Side-chain substitutions in a nanobody against Helicobacter acyl carrier protein

The site on Helicobacter acyl carrier protein poses a mixed chemical problem. Its helices present hydrophobic side chains next to serines and carboxylates, so a binder must cover a nonpolar surface while satisfying the polar groups around it. Every structure and binding outcome below comes from computation, not experiment.

Target sequence: MEQQVYEILSNILETPANAQTALSMSSCPAWTSLAHIDIIMSCEETFDIAFGQEDLPTLTSQEALIAKIAELVNAK

Starting nanobody sequence: QVQLVESGGGLVQVGGSLRLSCVVSGSIKPMYNMGWYRQAPGKRREMVADIEFFGETEYAGSVKGRFTISRDNAKKTSYLQMNNVKPEDTGVYYCRLVQRDEYWGQGTQVTVSS

Backbone model:
């Protein structure tokens, strides 16, 4: 699960993403609003999940994404 | 099938005001950027204003301080408030929506008369 999130982030942001990174919208200039849209939709497709509408603007770090994806996947 | 429908264009006198609207129809995840572009005869289509999903705005230098872009997410609508219009503002105004793909409206004519 986490490795797939890292792969999505690294592909879209064109920067390394792994367990040692702390990528976020505030720390990564490449994490633009368009990149965020692509990241969210790619995660929904990859994990077959749907984020809640109120969560969409809050999932702006690799840690937040991983935590929420884990929550939604486990609730299946 | 996402469609953008502009309205509010027309004839306006120099120094006057006009408000354009762009309504998004169709089923679309409510996560997209919106913008307004314009094209005068014989010129390239140019950016006028953008408003991001998070609410950040950007303006072309020629309209900054005179135009204001806004959005109402509940109504799936973007607005362009045009104040103190000049002859150079004449053109066809297009609404743009960007998610993964780019969507355009058909355009609405704005004509500034002296």
């Amino acid at each position: 699960m986490e490795q797939q999130v890292y792969e999505i982030l690294s592909n879209i942001l064109e920067t390394p993403a792994n367990a040692q990174t702390a990528l976020s919208m505030s720390s990564c200039p490449a994490w633009t609003s368009l990149a965020h849209i692509d990241i969210i939709m790619s995660c929904e497709e990859t994990f077959d999940i749907a984020f809640g509408q109120e969560d969409l603007p809050t999932l702006t770090s690799q840690e937040a994404l991983i935590a929420k994806i884990a929550e939604l996947v486990n609730a299946k | 099938q996402v469609q953008l429908v502009e309205s509010g264009g027309g004839l306006v006198q120099v120094g006057g005001s006009l408000r354009l609207s762009c309504v998004v129809s169709g089923s679309i995840k409510p996560m997209y950027n919106m913008g307004w572009y314009r094209q005068a005869p014989g010129k390239r289509r140019e950016m006028v204003a953008d408003i991001e999903f998070f609410g950040e705005t950007e303006y072309a230098g020629s309209v900054k301080g005179r135009f204001t872009i806004s959005r109402d997410n509940a109504k799936k609508t973007s607005y362009l408030q045009m104040n103190n219009v000049k002859p150079e503002d004449t053109g066809v105004y297009y609404c743009r929506l960007v998610q993964r793909d780019e969507y355009w409206g058909q355009g609405t004519q704005v004509t500034v008369s002296s």

Numbering is sequential along each chain and follows no antibody scheme. In the starting model, the binder's CDR1 loop lies over target Ile37, Ile40 and Leu56, CDR2 lies against target Ser33, His36 and Pro57, and CDR3 reaches target Met41, Asp38 and Glu45. Each design is made from, and compared with, the running best, which is initially the starting nanobody.

Design 1. The substitution p.Tyr32Leu replaces a CDR1 tyrosine that only grazes target Ile37. Once it is made, the binder is predicted to grip the target far more loosely than the running best does. No reliable bound arrangement emerges. So marginal a contact does not explain the loss, and the tyrosine may instead support the binder's own loop.

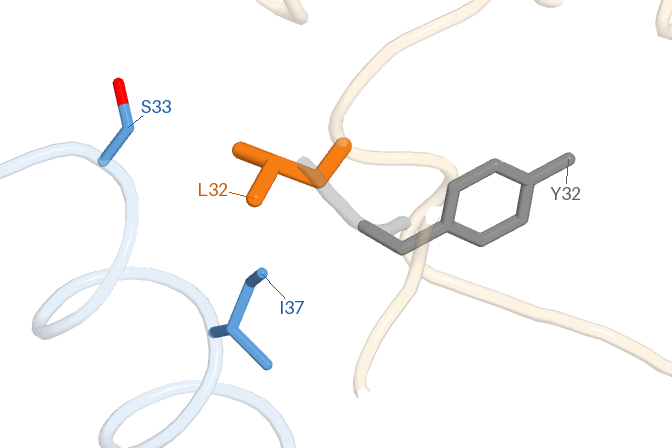
Close-up of p.Tyr32Leu near target Ser33 and Ile37, with the old side chain in gray, the new one in orange and target residues in blue. These views use one predicted model apiece and draw its polar contacts as dashes; a bond that most other predictions lack is treated as absent in the text.

Design 2. In CDR1, p.Met31Thr replaces a methionine that rests against target His36, Ile37, Ile40 and Leu56. The modelled interface is less stable. Threonine keeps Ile37 and Ile40 and meets Met41, but no longer reaches His36 or Leu56. Other contacts shift: binder Phe53 trades target Pro57 for His36 and Ile37, binder Glu52 gains a hydrogen bond to target Ser33, and binder Arg100 loses one to the backbone of target Asp38. The short, partly polar side chain probably underfills the hydrophobic patch.

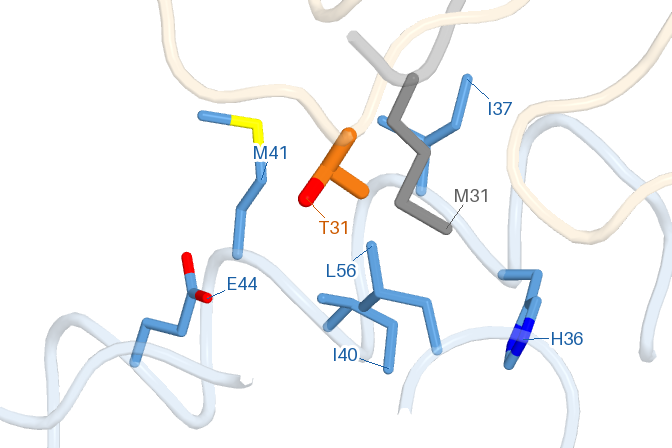
Close-up of p.Met31Thr with target His36, Ile37, Ile40, Met41, Glu44 and Leu56.

Design 3. With p.Met31Phe, an aromatic ring replaces the same methionine over target His36, Ile37, Ile40 and Leu56. The predicted outcome for binding is a decline. Phenylalanine touches the same residues, so the contacts alone give no explanation. A flat, rigid ring may fit this largely aliphatic surface less closely than a flexible chain.

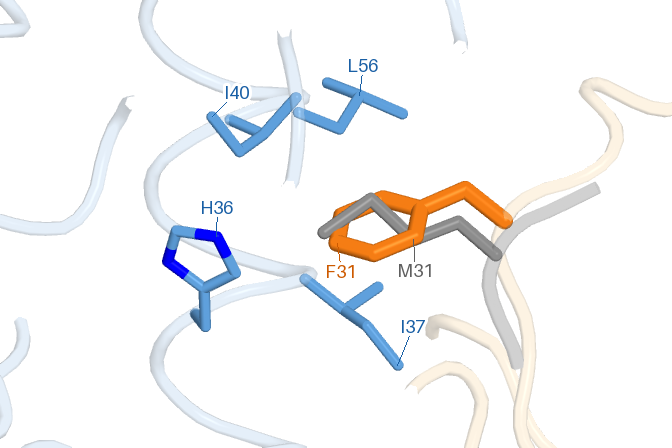
Close-up of p.Met31Phe with target His36, Ile37, Ile40 and Leu56.

Design 4. The substitution p.Tyr32Arg puts a long, positively charged side chain in place of the CDR1 tyrosine that brushes target Ile37. The complex is expected to form much less readily. The model finds no dependable placement for the binder. Although the target is acidic, a positive charge here apparently cannot make up for the missing tyrosine.

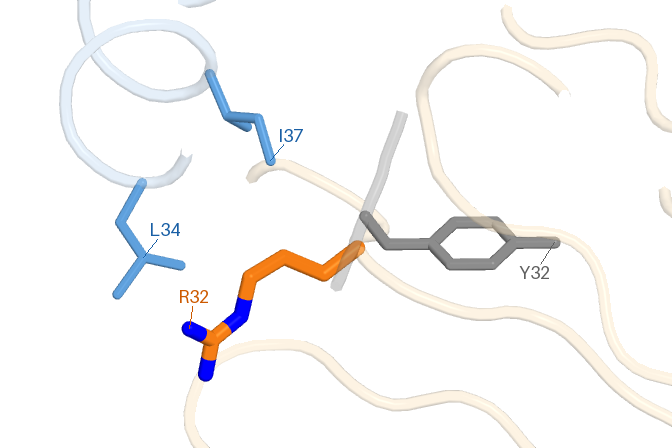
Close-up of p.Tyr32Arg with target Leu34 and Ile37.

Design 5. In CDR1, p.Asn33Asp alters an asparagine that hydrogen-bonds to target Ser33 and lies against target Leu34. Predicted binding goes up, and this design becomes the running best. Aspartate preserves both contacts with nearly the same shape. Its carboxylate may accept the serine's hydrogen bond more strongly than the amide does, although the unchanged contacts cannot confirm this.

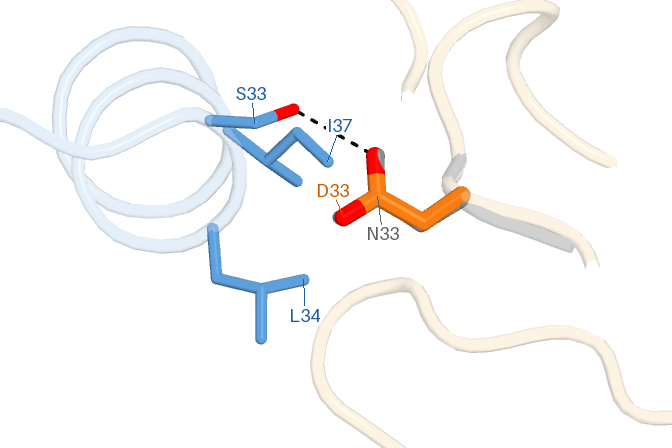
Close-up of p.Asn33Asp with target Ser33, Leu34 and Ile37.

Design 6. The substitution p.Met31Trp enlarges the CDR1 residue that, in the running best, touches target Ile37, Ile40 and Leu56. The computed binding call is a large loss. Tryptophan keeps those partners and spreads onto target Met41, Glu44 and Phe51, while binder Phe53 loses target Pro57 and binder Phe54 loses target Ser33. The bulky ring seems to make its extra contacts at the cost of unseating CDR2.

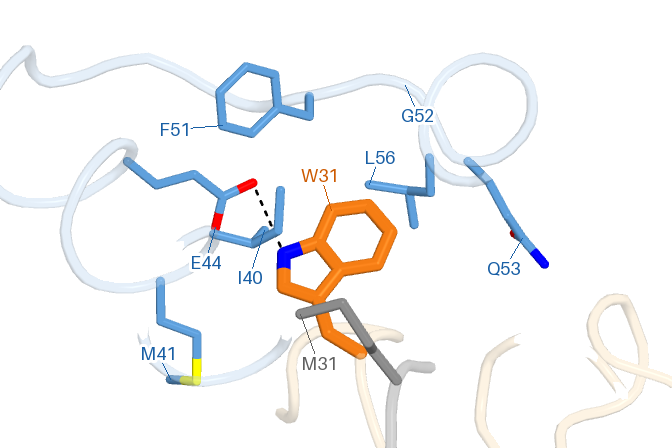
Close-up of p.Met31Trp with target Ile40, Met41, Glu44, Phe51, Gln53 and Leu56.

Design 7. With p.Tyr32Asn, a small amide replaces the CDR1 tyrosine at the edge of target Ile37. The binder is expected to hold the target far more loosely than the running best does. Again, no credible complex is obtained. Nonpolar, charged and neutral polar replacements all behave alike, which suggests a structural role for the tyrosine that its target contact does not reveal.

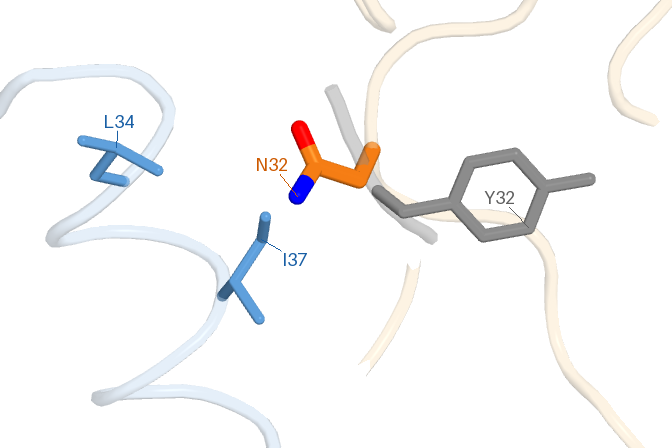
Close-up of p.Tyr32Asn with target Leu34 and Ile37.

Design 8. In CDR3, p.Gln99Arg replaces a glutamine that lies against target Met41. The interface is predicted to be much less stable. The bound position becomes too uncertain to assign new contacts. A longer, charged side chain may be hard to accommodate between the methionine and the neighbouring binder Arg100.

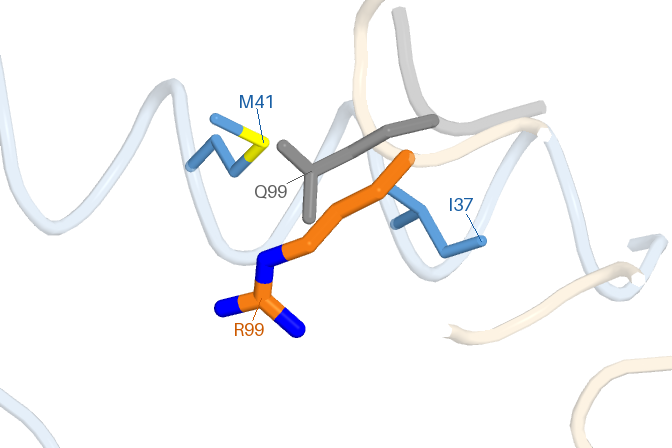
Close-up of p.Gln99Arg, laid onto the earlier design's pose, with target Ile37 and Met41.

Design 9. The substitution p.Met31Leu introduces a branched aliphatic side chain where the CDR1 methionine meets target Ile37, Ile40 and Leu56. The modelled outcome is an improvement in binding, and the design, which retains Asp33, becomes the running best. Leucine keeps the same partners. It probably offers similar nonpolar bulk with less flexibility to lose on binding, and without the width of a ring.

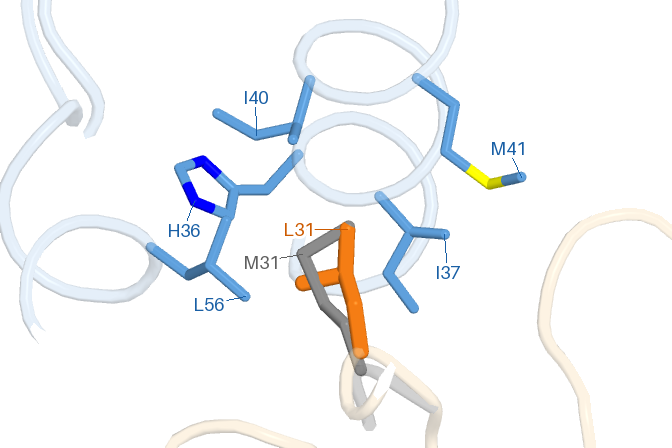
Close-up of p.Met31Leu with target His36, Ile37, Ile40, Met41 and Leu56.

Design 10. With p.Gln99His, an imidazole ring replaces the CDR3 glutamine beside target Met41. The complex is predicted to form far less readily. No trustworthy binding geometry results, so the cause remains uncertain. Taken with the arginine variant, this suggests that the position depends on glutamine's slim, neutral side chain.

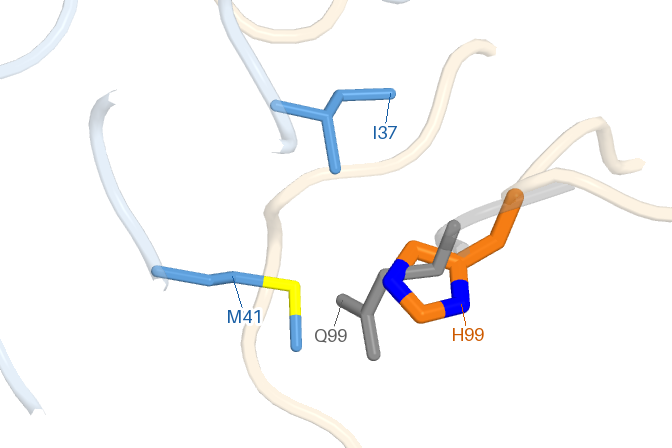
Close-up of p.Gln99His with target Ile37 and Met41.

Design 11. In CDR1, p.Leu31Tyr replaces the leucine seated on target Ile37, Ile40 and Leu56. Computed binding goes down sharply. Tyrosine retains these contacts, adds target Met41 and hydrogen-bonds to target Glu44. However, binder Phe53 loses target Pro57, and binder Phe54 loses target Ser33 and Thr60. As with tryptophan, the large ring appears to disturb the wider fit, and the new hydrogen bond does not compensate.

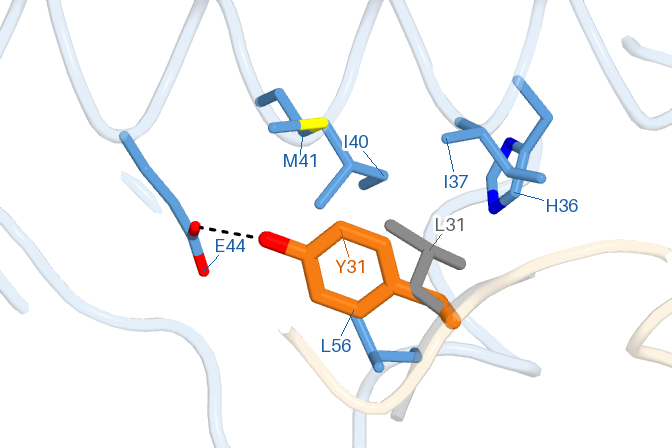
Close-up of p.Leu31Tyr with target His36, Ile37, Ile40, Met41, Glu44 and Leu56.

Design 12. The substitution p.Glu52Asn shortens and neutralizes a CDR2 residue that rests against target Ser33. The predicted binding call is a gain, and this design, carrying Leu31 and Asp33 forward, becomes the running best. Asparagine stays against the serine, and new hydrogen bonds run from the backbone of binder Pro30 to target Gln53 and from that of binder Phe53 to target Ser33. Less bulk, or less negative charge facing an acidic target, may let the loops settle closer.

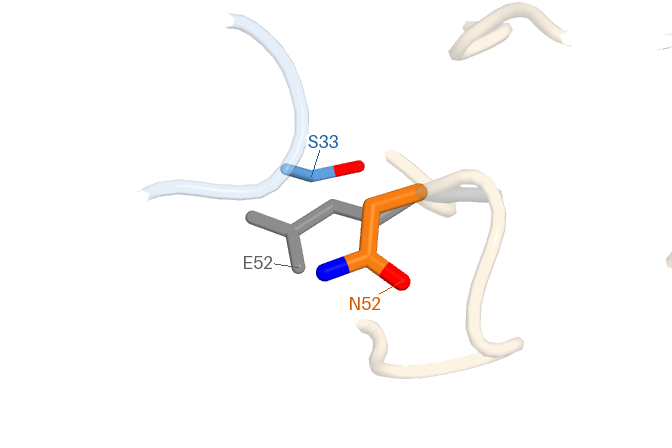
Close-up of p.Glu52Asn with target Ser33.

Design 13. With p.Leu31Ser, a small hydroxyl side chain replaces the CDR1 leucine covering target Ile37, Ile40 and Leu56. The modelled grip is far looser than that of the running best. Serine reaches only Ile37. Binder Phe53 picks up target His36, but binder Pro30 loses its backbone hydrogen bond to target Gln53. As with threonine, the likely cause is poor coverage of the hydrophobic patch.

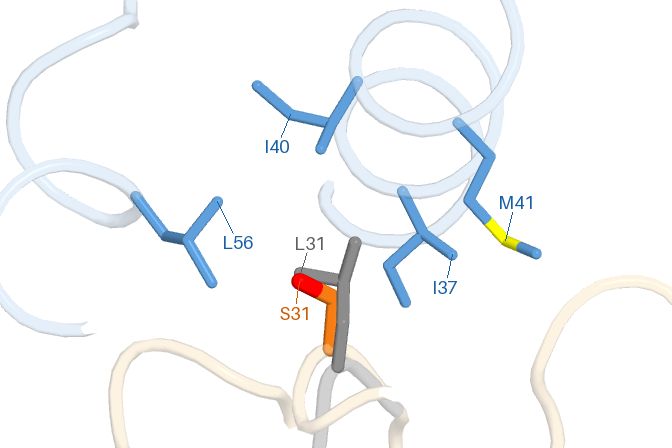
Close-up of p.Leu31Ser with target Ile37, Ile40, Met41 and Leu56.

Design 14. Here p.Leu31Tyr is made in a binder that now carries Asn52, again replacing the leucine on target Ile37, Ile40 and Leu56. The interface is expected to be far less stable. Tyrosine extends beyond those residues to target Met41 and Glu44, hydrogen-bonding to the latter. Binder Phe53 gains target His36, while the bond between binder Pro30 and target Gln53 disappears. Different contacts suffer in the two backgrounds, but both results suggest that tyrosine is too large here.

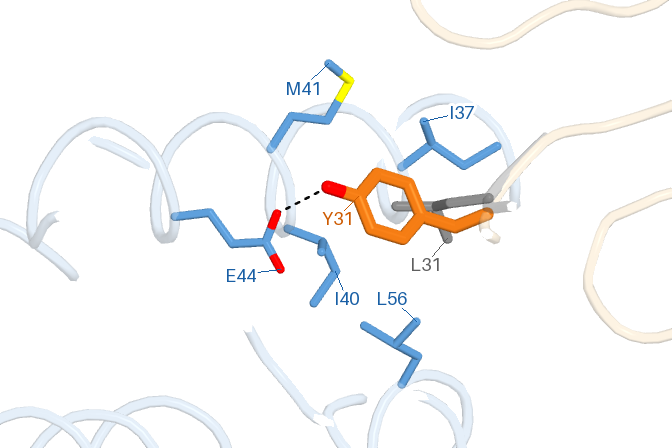
Close-up of p.Leu31Tyr with target Ile37, Ile40, Met41, Glu44 and Leu56.

Design 15. In CDR2, p.Phe54Trp enlarges a ring that contacts target Met25, Ser33, His36, Pro57 and Thr60. The computed outcome is a decline in binding. Tryptophan gives up Thr60 and hydrogen-bonds to the backbone of Pro57. Binder Arg100 gains a hydrogen bond to the backbone of target Asp38, but binder Phe53 loses its own to target Ser33. The space probably suits the smaller, wholly nonpolar phenyl ring better.

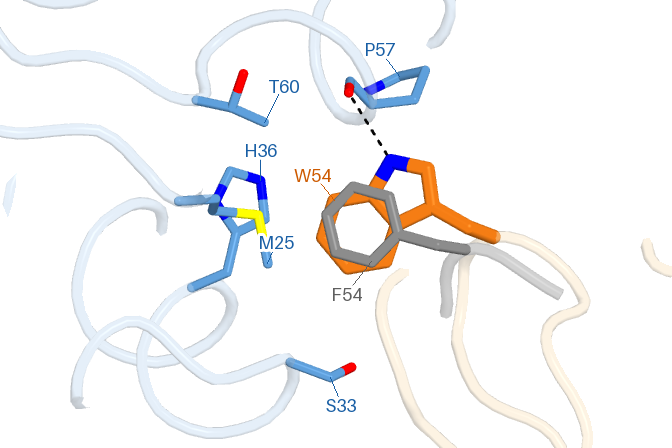
Close-up of p.Phe54Trp with target Met25, Ser33, His36, Pro57 and Thr60.

Design 16. The substitution p.Phe54Tyr adds a hydroxyl to the CDR2 ring lying among target Met25, Ser33, His36, Pro57 and Thr60. The complex is predicted to form much less readily. The model cannot place the binder with confidence. The hydroxyl may clash or be buried without a partner, consistent with a space closely matched to phenylalanine.

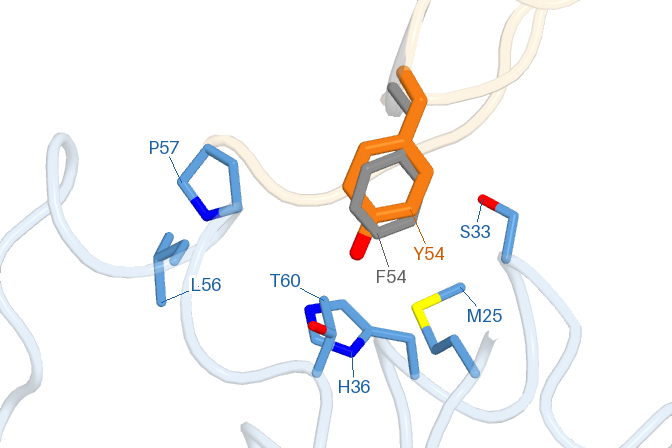
Close-up of p.Phe54Tyr with target Met25, Ser33, His36, Leu56, Pro57 and Thr60.

Design 17. With p.Leu31Gly, CDR1 has no side chain where leucine meets target Ile37, Ile40 and Leu56. Expected binding goes down steeply. No well-defined complex remains. Glycine presumably leaves the patch uncovered and may also loosen the loop, extending the trend seen with threonine and serine.

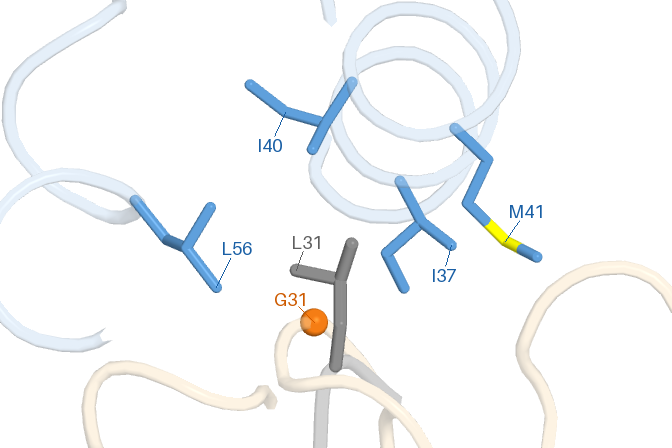
Close-up of p.Leu31Gly, laid onto the earlier design's pose, with target Ile37, Ile40, Met41 and Leu56.

The best design overall is design 12, which carries p.Met31Leu+p.Asn33Asp+p.Glu52Asn. It is predicted to bind far better than the starting nanobody, and its interface is modelled with confidence.

Final nanobody sequence: QVQLVESGGGLVQVGGSLRLSCVVSGSIKPLYDMGWYRQAPGKRREMVADINFFGETEYAGSVKGRFTISRDNAKKTSYLQMNNVKPEDTGVYYCRLVQRDEYWGQGTQVTVSS

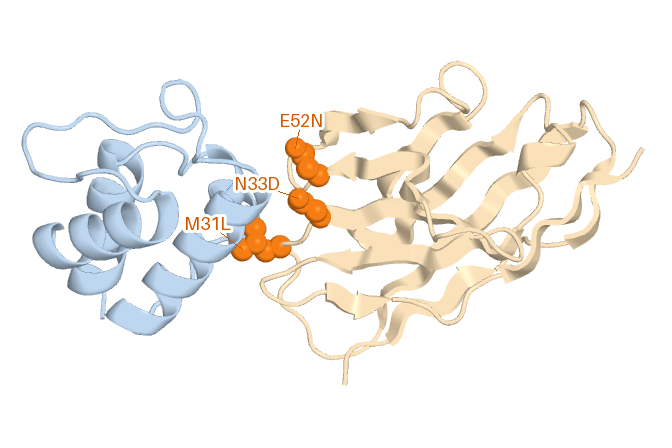
The whole final complex, with the target in pale blue, the binder in pale orange and the side chains that differ from the start as orange spheres.

For this target, the predictions favor a medium-sized aliphatic side chain at binder position 31, ideally leucine, to cover target Ile37, Ile40 and Leu56. Around target Ser33 they favor compact polar groups: aspartate at binder position 33 and asparagine at 52. They also favor keeping binder Phe54 between target Met25, His36 and Pro57, binder Gln99 against target Met41, and binder Tyr32 despite its minimal contact.

The rest of the modelled interface is not tested by substitution. Binder Lys29 forms a salt bridge with target Glu44, and binder Arg100 pairs with target Asp38 and Glu45 and hydrogen-bonds to Ser42. Binder Pro30, Phe53 and Val98 lie against target Gln53, Leu56 and Pro57, and Leu34, respectively.

The predictions disfavor small or aromatic residues at binder position 31, larger or more polar rings at 54, arginine or histidine at 99, and leucine, arginine or asparagine at 32. Overall, they favor modest adjustments of shape and charge that keep all the loops seated over extra contacts from a single bulky side chain.